A glutamate on one helix, with an arginine a turn away, marks the binding site on this target, an HTH lysR-type domain-containing protein from Actinomycetes. The binder is a nanobody, numbered sequentially along its chain. All structures and binding effects here are computed, not measured.

Target sequence: MSLTALRVFRAVAEQGTFTTAAASLGYTQSAVSRQIAAIERVAGAELLERRRDGVRLTAAGRVVMRCAAVVLDEIDATARELSGLPGEAGTVRLG

Starting binder: EVQLVESGGGLVQAGGSLRLSCVASGITDPIHYIAWYRQPPGNERDWVATISRRSTSYADSVKGRFTVSRDNAKNTLYLQMNSLEPEDTATYYCWDIESDIWGQGTLVTVSS

Computed backbone of the complex, before any changes:
């Protein structure tokens, strides 16, 4: 289960359609679909259900989303903390 | 039985600001994962922003103008909307993604 698949899954769930999620991530709709299929295969269950008014999480999808939200939040928070460190990576000292 | 109630909508001139609130009730834990959506008159609902435990994200059309925040003590989520434009006119909804519960919506009208 890759970070890319988790990010795609979160975007589809949040934004309600494969098309909108694809646009926001800079992917094609077919790439989004492939990432969703991959994570569903690993989970052994459908995580999203297609409805007339968009896409919704299944019960299994809510379980996976809870994990995905925590994992992605921690990774993003770590990235922000690294950007805040004094003497950023690659700083050249004079003297 | 989770319930979400939006408030703070109203009429505002272009360039103005509003703060919307989304108050959660019937919950045992703080709200962790909420999206804001809006539905312009005669159109479909569009995603606006999401707040999770540690991060926020925004639709491109609102970045830099809208900010989401949370007050866990009050079980309340906020959407601060600045530099409002007539195109921001819509009914704004909050949505608890994990429980699939939507609020009733609050109408924002931005006049030119």
């Amino acid at each position: 289960m890759s970070l890319t698949a988790l990010r795609v899954f979160r975007a589809v769930a949040e934004q309600g359609t494969f098309t909108t999620a694809a646009a926001s991530l800079g992917y094609t709709q077919s790439a989004v679909s492939r990432q969703i299929a991959a994570i569903e295969r690993v989970a052994g269950a459908e995580l999203l259900e297609r409805r007339r008014d968009g896409v919704r999480l299944t019960a299994a999808g809510r379980v996976v989303m809870r994990c995905a939200a925590v994992v992605l939040d921690e990774i993003d928070a770590t990235a922000r903390e690294l950007s805040g460190l004094p003497g950023e990576a690659g700083t050249v000292r004079l003297g | 039985e989770v319930q979400l109630v939006e408030s703070g909508g109203g009429l505002v001139q272009a360039g103005g600001s509003l703060r919307l609130s989304c108050v959660a009730s019937g919950i045992t834990d703080p709200i962790h994962y909420i999206a804001w959506y809006r539905q312009p008159p005669g159109n479909e609902r569009d995603w606006v922003a999401t707040i999770s435990r540690r991060s926020t994200s925004y639709a491109d059309s609102v970045k830099g103008r809208f900010t989401v925040s949370r007050d866990n003590a009050k079980n309340t989520l906020y959407l601060q909307m600045n530099s409002l434009e007539p195109e921001d006119t819509a009914t704004y909804y909050c949505w608890d993604i994990e429980s699939d519960i939507w609020g009733q919506g609050t109408l924002v009208t931005v006049s030119s």

Each mutant is made from the best design so far, the parent, and compared with it. Every change is in the binder.

What is the net effect on binding of changing arginine 53 to proline, serine 55 to arginine and serine 99 to asparagine?

Result: No net effect is predicted, so the parent stays. In CDR2, positions 53 and 55 give up hydrogen bonds to target Asp73. The new Arg55 forms a salt bridge with target Glu14, though beside the like-charged Arg10, so gains and losses may cancel. Asn99 in CDR3 only grazes the target.

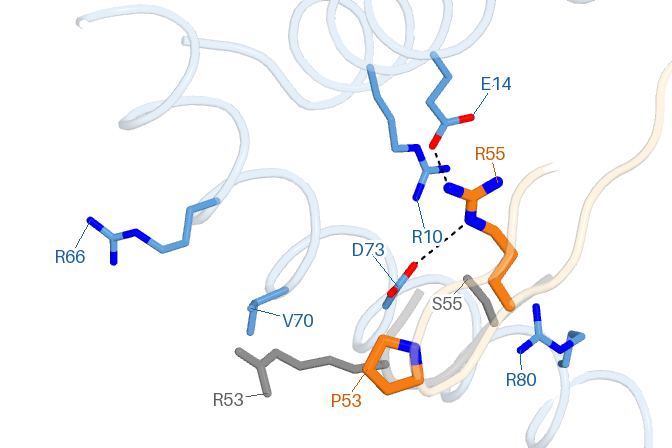
Arginine 53 to proline and serine 55 to arginine, with old side chains gray, new ones orange, and target residues including Arg10, Glu14 and Asp73 blue. The close-ups each come from a single predicted structure, whose polar contacts are dashed; some don't hold up in repeat predictions, and the text doesn't count them.

Only mutants that improve binding are worth keeping. Does serine 57 to alanine with glutamate 98 to proline qualify?

Result: It doesn't; predicted binding falls sharply. Ser57 in CDR2 only brushes target Glu14, and Glu98 in CDR3 target Arg62 and Arg66. Such light contacts hardly explain why the mutant cannot be docked reliably, though proline may distort the loop.

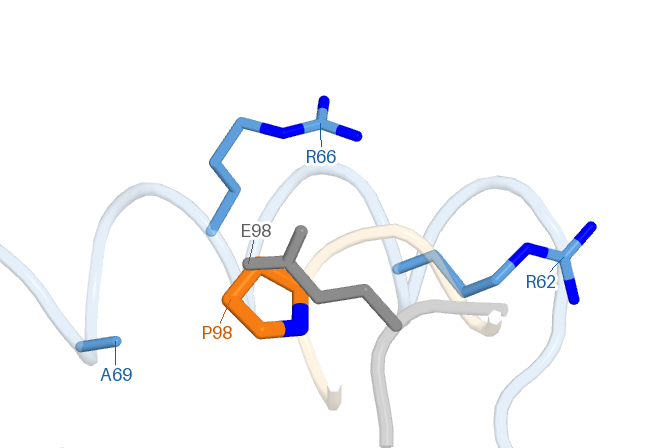
Glutamate 98 to proline, with target Arg62, Arg66 and Ala69.

Does changing tyrosine 33 to phenylalanine, arginine 53 to histidine and isoleucine 97 to methionine raise, lower or preserve binding?

Result: It greatly lowers predicted binding, leaving no trustworthy complex. In the parent, CDR1's Tyr33 rests against target Arg10, Glu14, Met65 and Ala69 and hydrogen bonds to Glu14. Phenylalanine lacks the hydroxyl for that bond, a plausible cost, although the other changes may contribute.

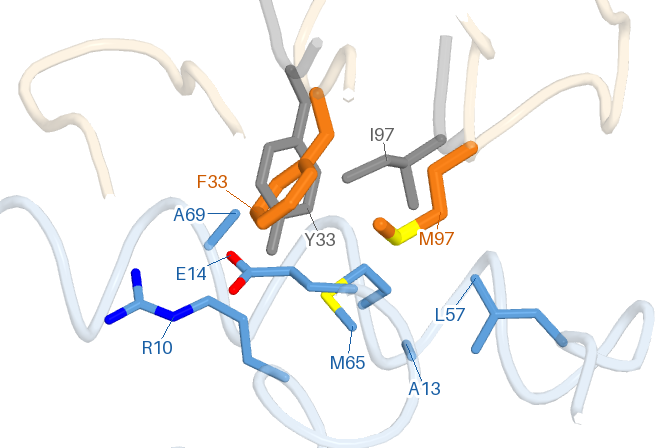
Tyrosine 33 to phenylalanine and isoleucine 97 to methionine, with target Arg10, Glu14 and Met65.

True or false: tyrosine 33 to leucine, glutamate 98 to asparagine and aspartate 100 to phenylalanine together weaken binding.

Result: True, the mutant is predicted to be much weaker, and its placement is uncertain. Leucine lacks tyrosine's ring and hydroxyl, and phenylalanine cannot keep the salt bridge from CDR3's Asp100 to target Arg62. Either could matter.

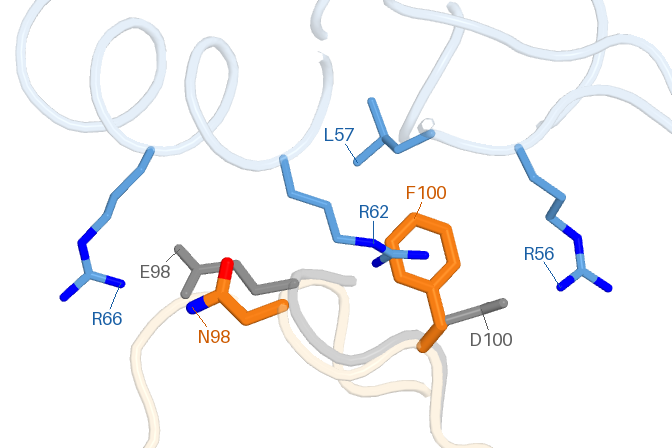
Aspartate 100 to phenylalanine and glutamate 98 to asparagine, with target Arg56, Arg62 and Arg66.

What is the net effect of serine 52 to threonine, arginine 54 to glutamine and aspartate 100 to glutamate?

Result: A large predicted loss, with no dependable binding mode. The parent's Ser52 hydrogen bonds to target Asp73, and its Arg54 pairs with target Glu74. Glutamine removes a positive charge facing this acidic stretch, which may cost more than the two conservative changes.

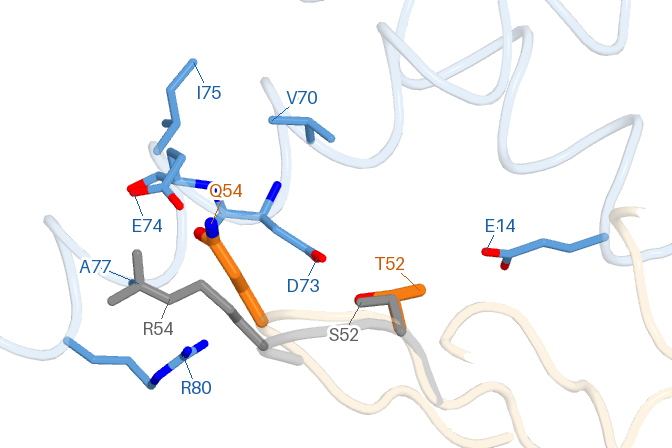
Arginine 54 to glutamine and serine 52 to threonine, with target Asp73, Glu74 and Ala77.

Does tyrosine 33 to arginine, with arginine 54 to tryptophan and tryptophan 95 to tyrosine, qualify as an improvement?

Result: It doesn't; computed binding drops steeply and no convincing complex emerges. The mutant loses Tyr33's ring and the charge Arg54 offers target Glu74, probably a greater sacrifice than CDR3's Trp95, which only skims target Ala13 and Glu14.

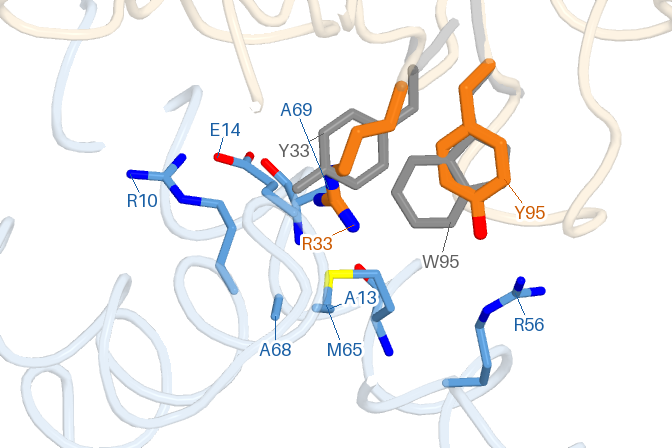
Tyrosine 33 to arginine and tryptophan 95 to tyrosine, with target Arg10, Ala13 and Glu14.

Is binding raised, lowered or preserved by threonine 50 to serine, serine 52 to aspartate and isoleucine 97 to leucine?

Result: Predicted binding is raised, and this mutant becomes the parent. In CDR2, Ser50 hydrogen bonds to target Glu14, where threonine only packed. Leu97 trades contact with Glu14 for packing against target Arg62, Met65 and Arg66. Asp52 replaces a hydrogen bond to target Asp73 with a nearby like charge, a likely cost, though binder Arg54 gains a salt bridge to Asp73.

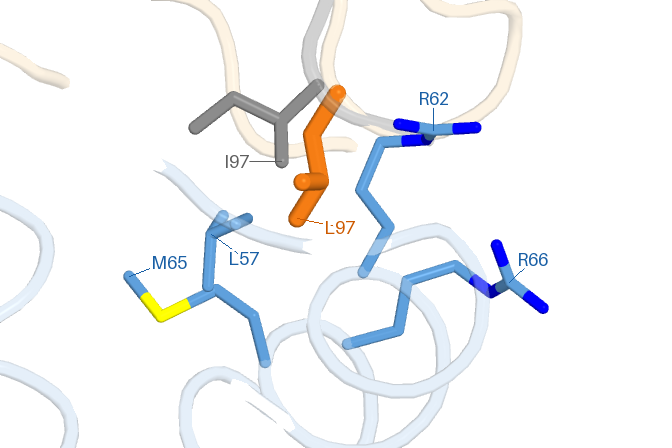
Isoleucine 97 to leucine, with target Arg62, Met65 and Arg66.

True or false: serine 55 to tyrosine with serine 57 to tyrosine makes a weaker binder.

Result: True, far weaker in the prediction, with no settled position on the target. Ser55 hydrogen bonds to target Asp73 in the parent, and Ser57 lies lightly against target Glu14. Two rigid rings may fit poorly here.

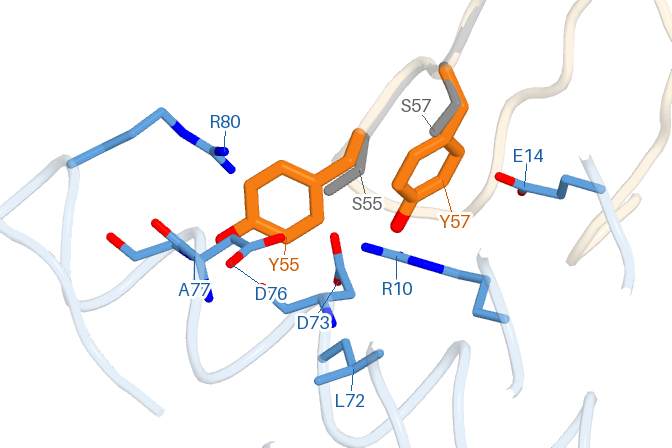
Serine 55 to tyrosine and serine 57 to tyrosine, with target Arg10, Glu14 and Asp73.

What is the net effect of arginine 53 to proline, serine 55 to arginine and leucine 97 to isoleucine?

Result: A large predicted loss, without a reliable complex. The changes remove side chains that bond to target Glu74 and Asp73 and pack around target Met65. The starting design tolerates the same residues at these positions, so their effect seems to depend on the neighbors, here Ser50 and Asp52.

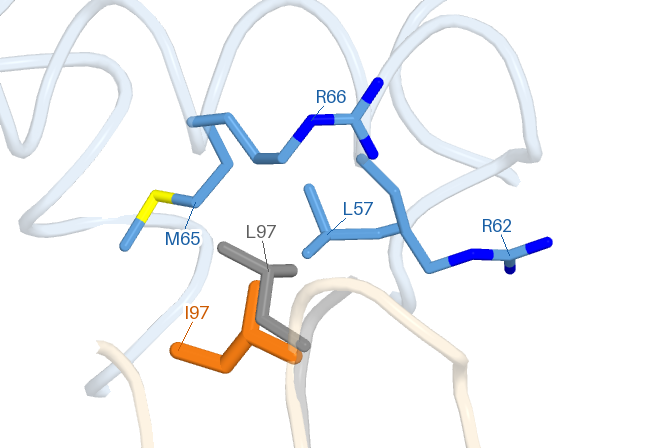
Leucine 97 to isoleucine, with target Arg62, Met65 and Arg66.

Does arginine 53 to histidine, with serine 57 to tyrosine and leucine 97 to tyrosine, qualify as an improvement?

Result: It doesn't; expected binding falls heavily, and the docking is doubtful. Histidine is a poor substitute in Arg53's salt bridge to target Glu74, and tyrosine may be too bulky where Leu97 meets target Arg62, Met65 and Arg66.

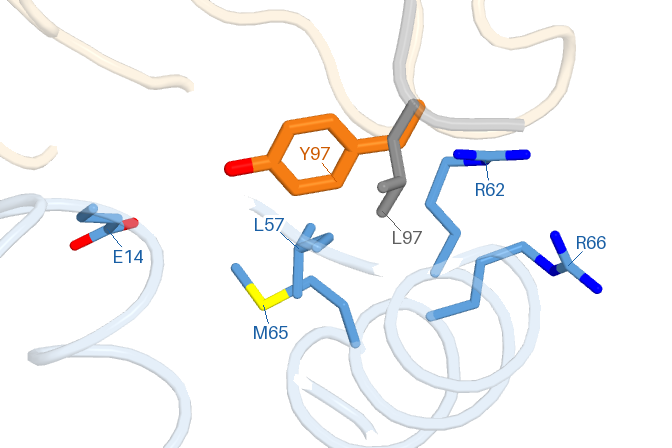
Leucine 97 to tyrosine, with target Arg62, Met65 and Arg66.

Does changing aspartate 52 to serine, serine 57 to arginine and glutamate 98 to leucine raise, lower or preserve binding?

Result: It raises predicted binding, and all three changes carry forward. Ser52 removes the like charge beside target Asp73 and restores the hydrogen bond. Arg57 turns a glancing contact into a salt bridge with target Glu14 and packs against target Arg10 despite their shared charge. Leu98 lies against target Arg66, which glutamate hardly reached. Each could help.

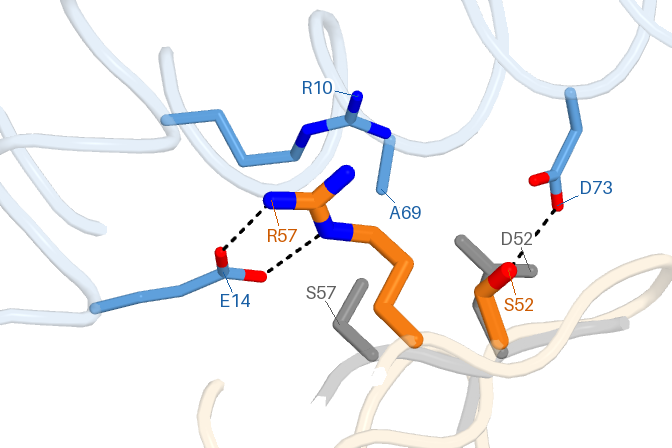
Aspartate 52 to serine and serine 57 to arginine, with target Arg10, Glu14 and Asp73.

True or false: arginine 53 to asparagine with arginine 57 to isoleucine weakens binding.

Result: True, and by a wide predicted margin. Asn53 keeps the backbone hydrogen bond to target Asp73 but loses the salt bridge to Glu74. Ile57 packs against target Glu14 without pairing with its charge. Packing apparently cannot replace these ion pairs.

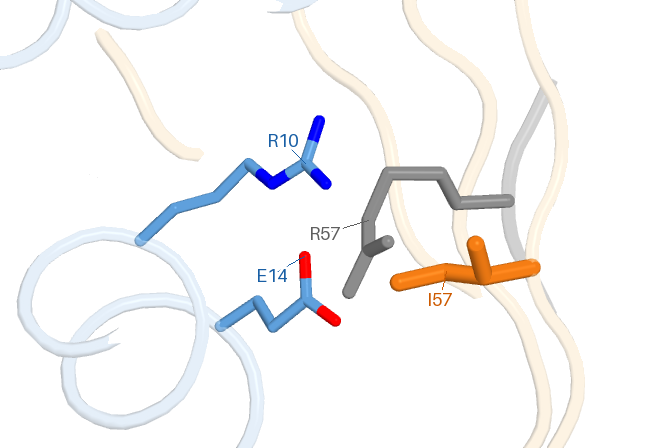
Arginine 57 to isoleucine, with target Arg10 and Glu14.

What is the net effect of histidine 32 to glycine with arginine 57 to glutamate?

Result: A large predicted loss. Glu57 gains a salt bridge to target Arg10 but gives up the one to Glu14, suggesting that Glu14 is the more valuable partner. Position 32 makes no lasting target contact either way, though glycine could loosen CDR1.

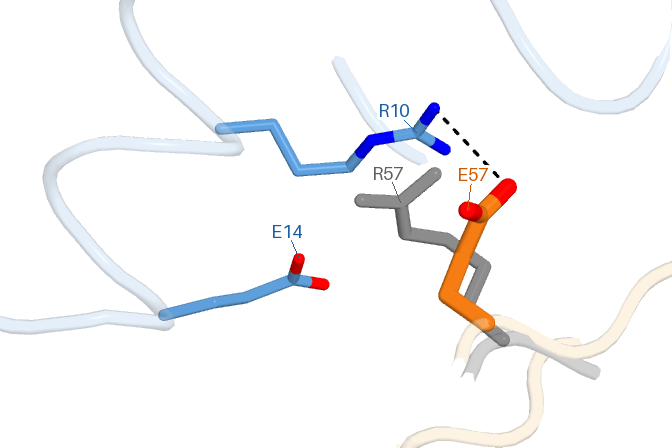
Arginine 57 to glutamate, with target Arg10 and Glu14.

Does serine 55 to glutamine with leucine 97 to isoleucine qualify as an improvement?

Result: It qualifies; predicted binding goes up, making this the new parent. The longer Gln55 keeps serine's hydrogen bond to target Asp73 and adds bonds to Asp76 and the Leu72 backbone. Ile97 touches the target more lightly than leucine, while binder Leu98 gains packing on target Met65. Glutamine's reach is a likely source of the gain, but it is not tested alone.

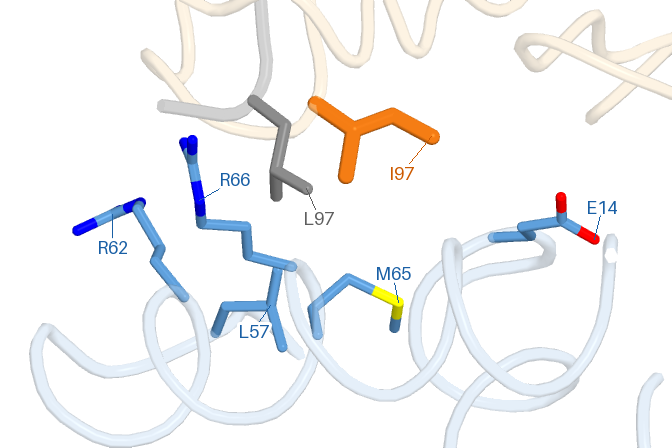
Leucine 97 to isoleucine, with target Glu14, Leu57, Arg62 and Met65.

Is binding raised, lowered or preserved by glutamine 55 to asparagine, arginine 57 to aspartate and leucine 98 to aspartate?

Result: Predicted binding is greatly lowered. The shorter Asn55 bonds to target Asp73 and Arg80 but loses Leu72 and Asp76. Asp57 confronts target Glu14 with a like charge. Asp98 exchanges packing on target Met65 and Arg66 for a salt bridge to Arg66, which apparently cannot compensate.

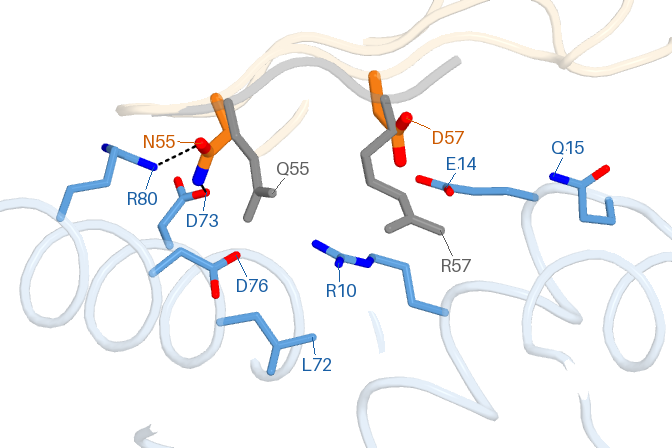
Glutamine 55 to asparagine and arginine 57 to aspartate, with target Glu14, Asp73 and Asp76.

True or false: aspartate 29 to phenylalanine, tryptophan 95 to phenylalanine and isoleucine 97 to arginine together weaken binding.

Result: True, the computed weakening is large. CDR1 loses the salt bridge from Asp29 to target Arg66, and position 95 loses its faint contacts. Arg97 packs against target Ala13, Glu14 and Leu57 and bonds to the Ala13 backbone, but these additions do not rescue the mutant.

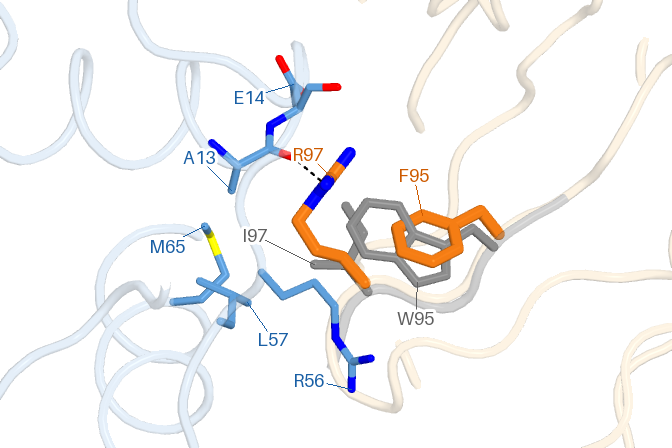
Isoleucine 97 to arginine and tryptophan 95 to phenylalanine, with target Ala13, Glu14 and Leu57.

What is the net effect of aspartate 29 to tyrosine, arginine 57 to lysine and isoleucine 97 to tyrosine?

Result: A large predicted loss, with no credible docked structure. Tyr29 cannot form a salt bridge with target Arg66, and Tyr97 adds bulk near target Met65. Lysine keeps the charge facing target Glu14 but lacks arginine's flat, hydrogen-bonding tip. The individual costs are unresolved.

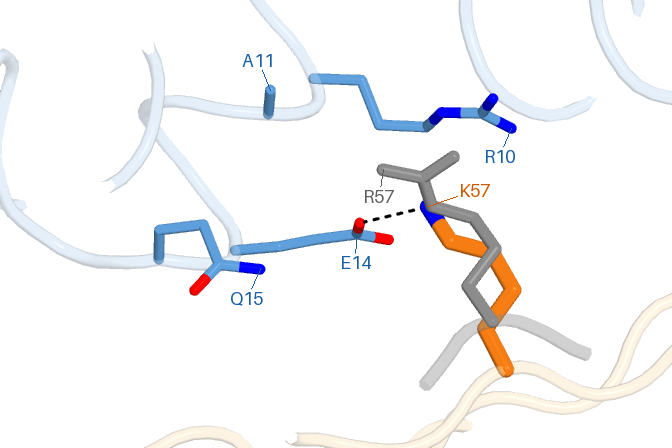
Arginine 57 to lysine, with target Arg10 and Glu14.

Does aspartate 29 to tyrosine with aspartate 100 to glycine qualify as an improvement?

Result: It doesn't; predicted binding drops sharply. Tyr29 loses the salt bridge to target Arg66, and Gly100 loses those to target Arg56 and Arg62. This basic patch seems to need its acidic partners.

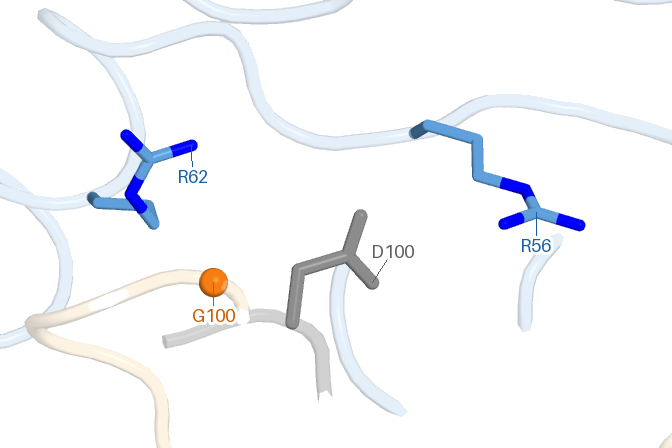
Aspartate 100 to glycine, with target Arg56 and Arg62.

The best design carries threonine 50 to serine, serine 55 to glutamine, serine 57 to arginine and glutamate 98 to leucine. It is predicted to bind far better than the start, with a confidently modelled interface.

Final binder: EVQLVESGGGLVQAGGSLRLSCVASGITDPIHYIAWYRQPPGNERDWVASISRRQTRYADSVKGRFTVSRDNAKNTLYLQMNSLEPEDTATYYCWDILSDIWGQGTLVTVSS

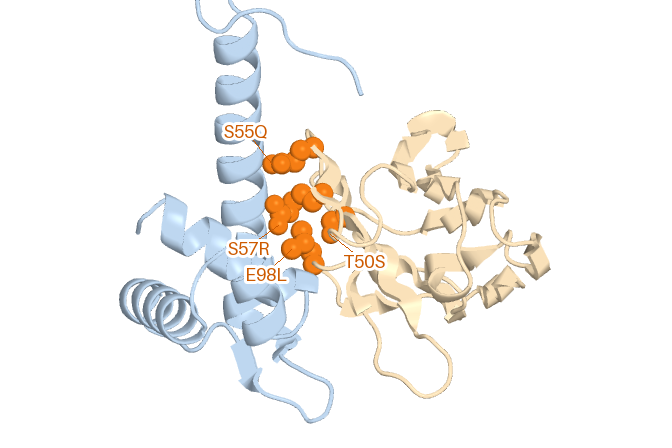
The whole final complex, with the target pale blue, the binder pale orange and side chains that differ from the start as orange spheres.

The predictions favor surrounding target Glu14 with the binder's Tyr33 ring and hydroxyl, a small hydrogen-bonding Ser50 and a positive Arg57, supported by framework Tyr37 and Trp47. Against the target's acidic Asp73, Glu74 and Asp76, they favor serine at 52, arginines at 53 and 54, and a long, neutral glutamine at 55. Against the target's basic Arg56, Arg62 and Arg66, they favor aspartates at 29 and 100, with aliphatic side chains at 97 and 98 near target Met65.

The predictions disfavor replacing Tyr33 or Arg54, putting an acid or a ring at 57, placing tyrosine at 97, and removing the aspartates at 29 and 100. Because every mutant combines changes, each single-position preference remains an inference.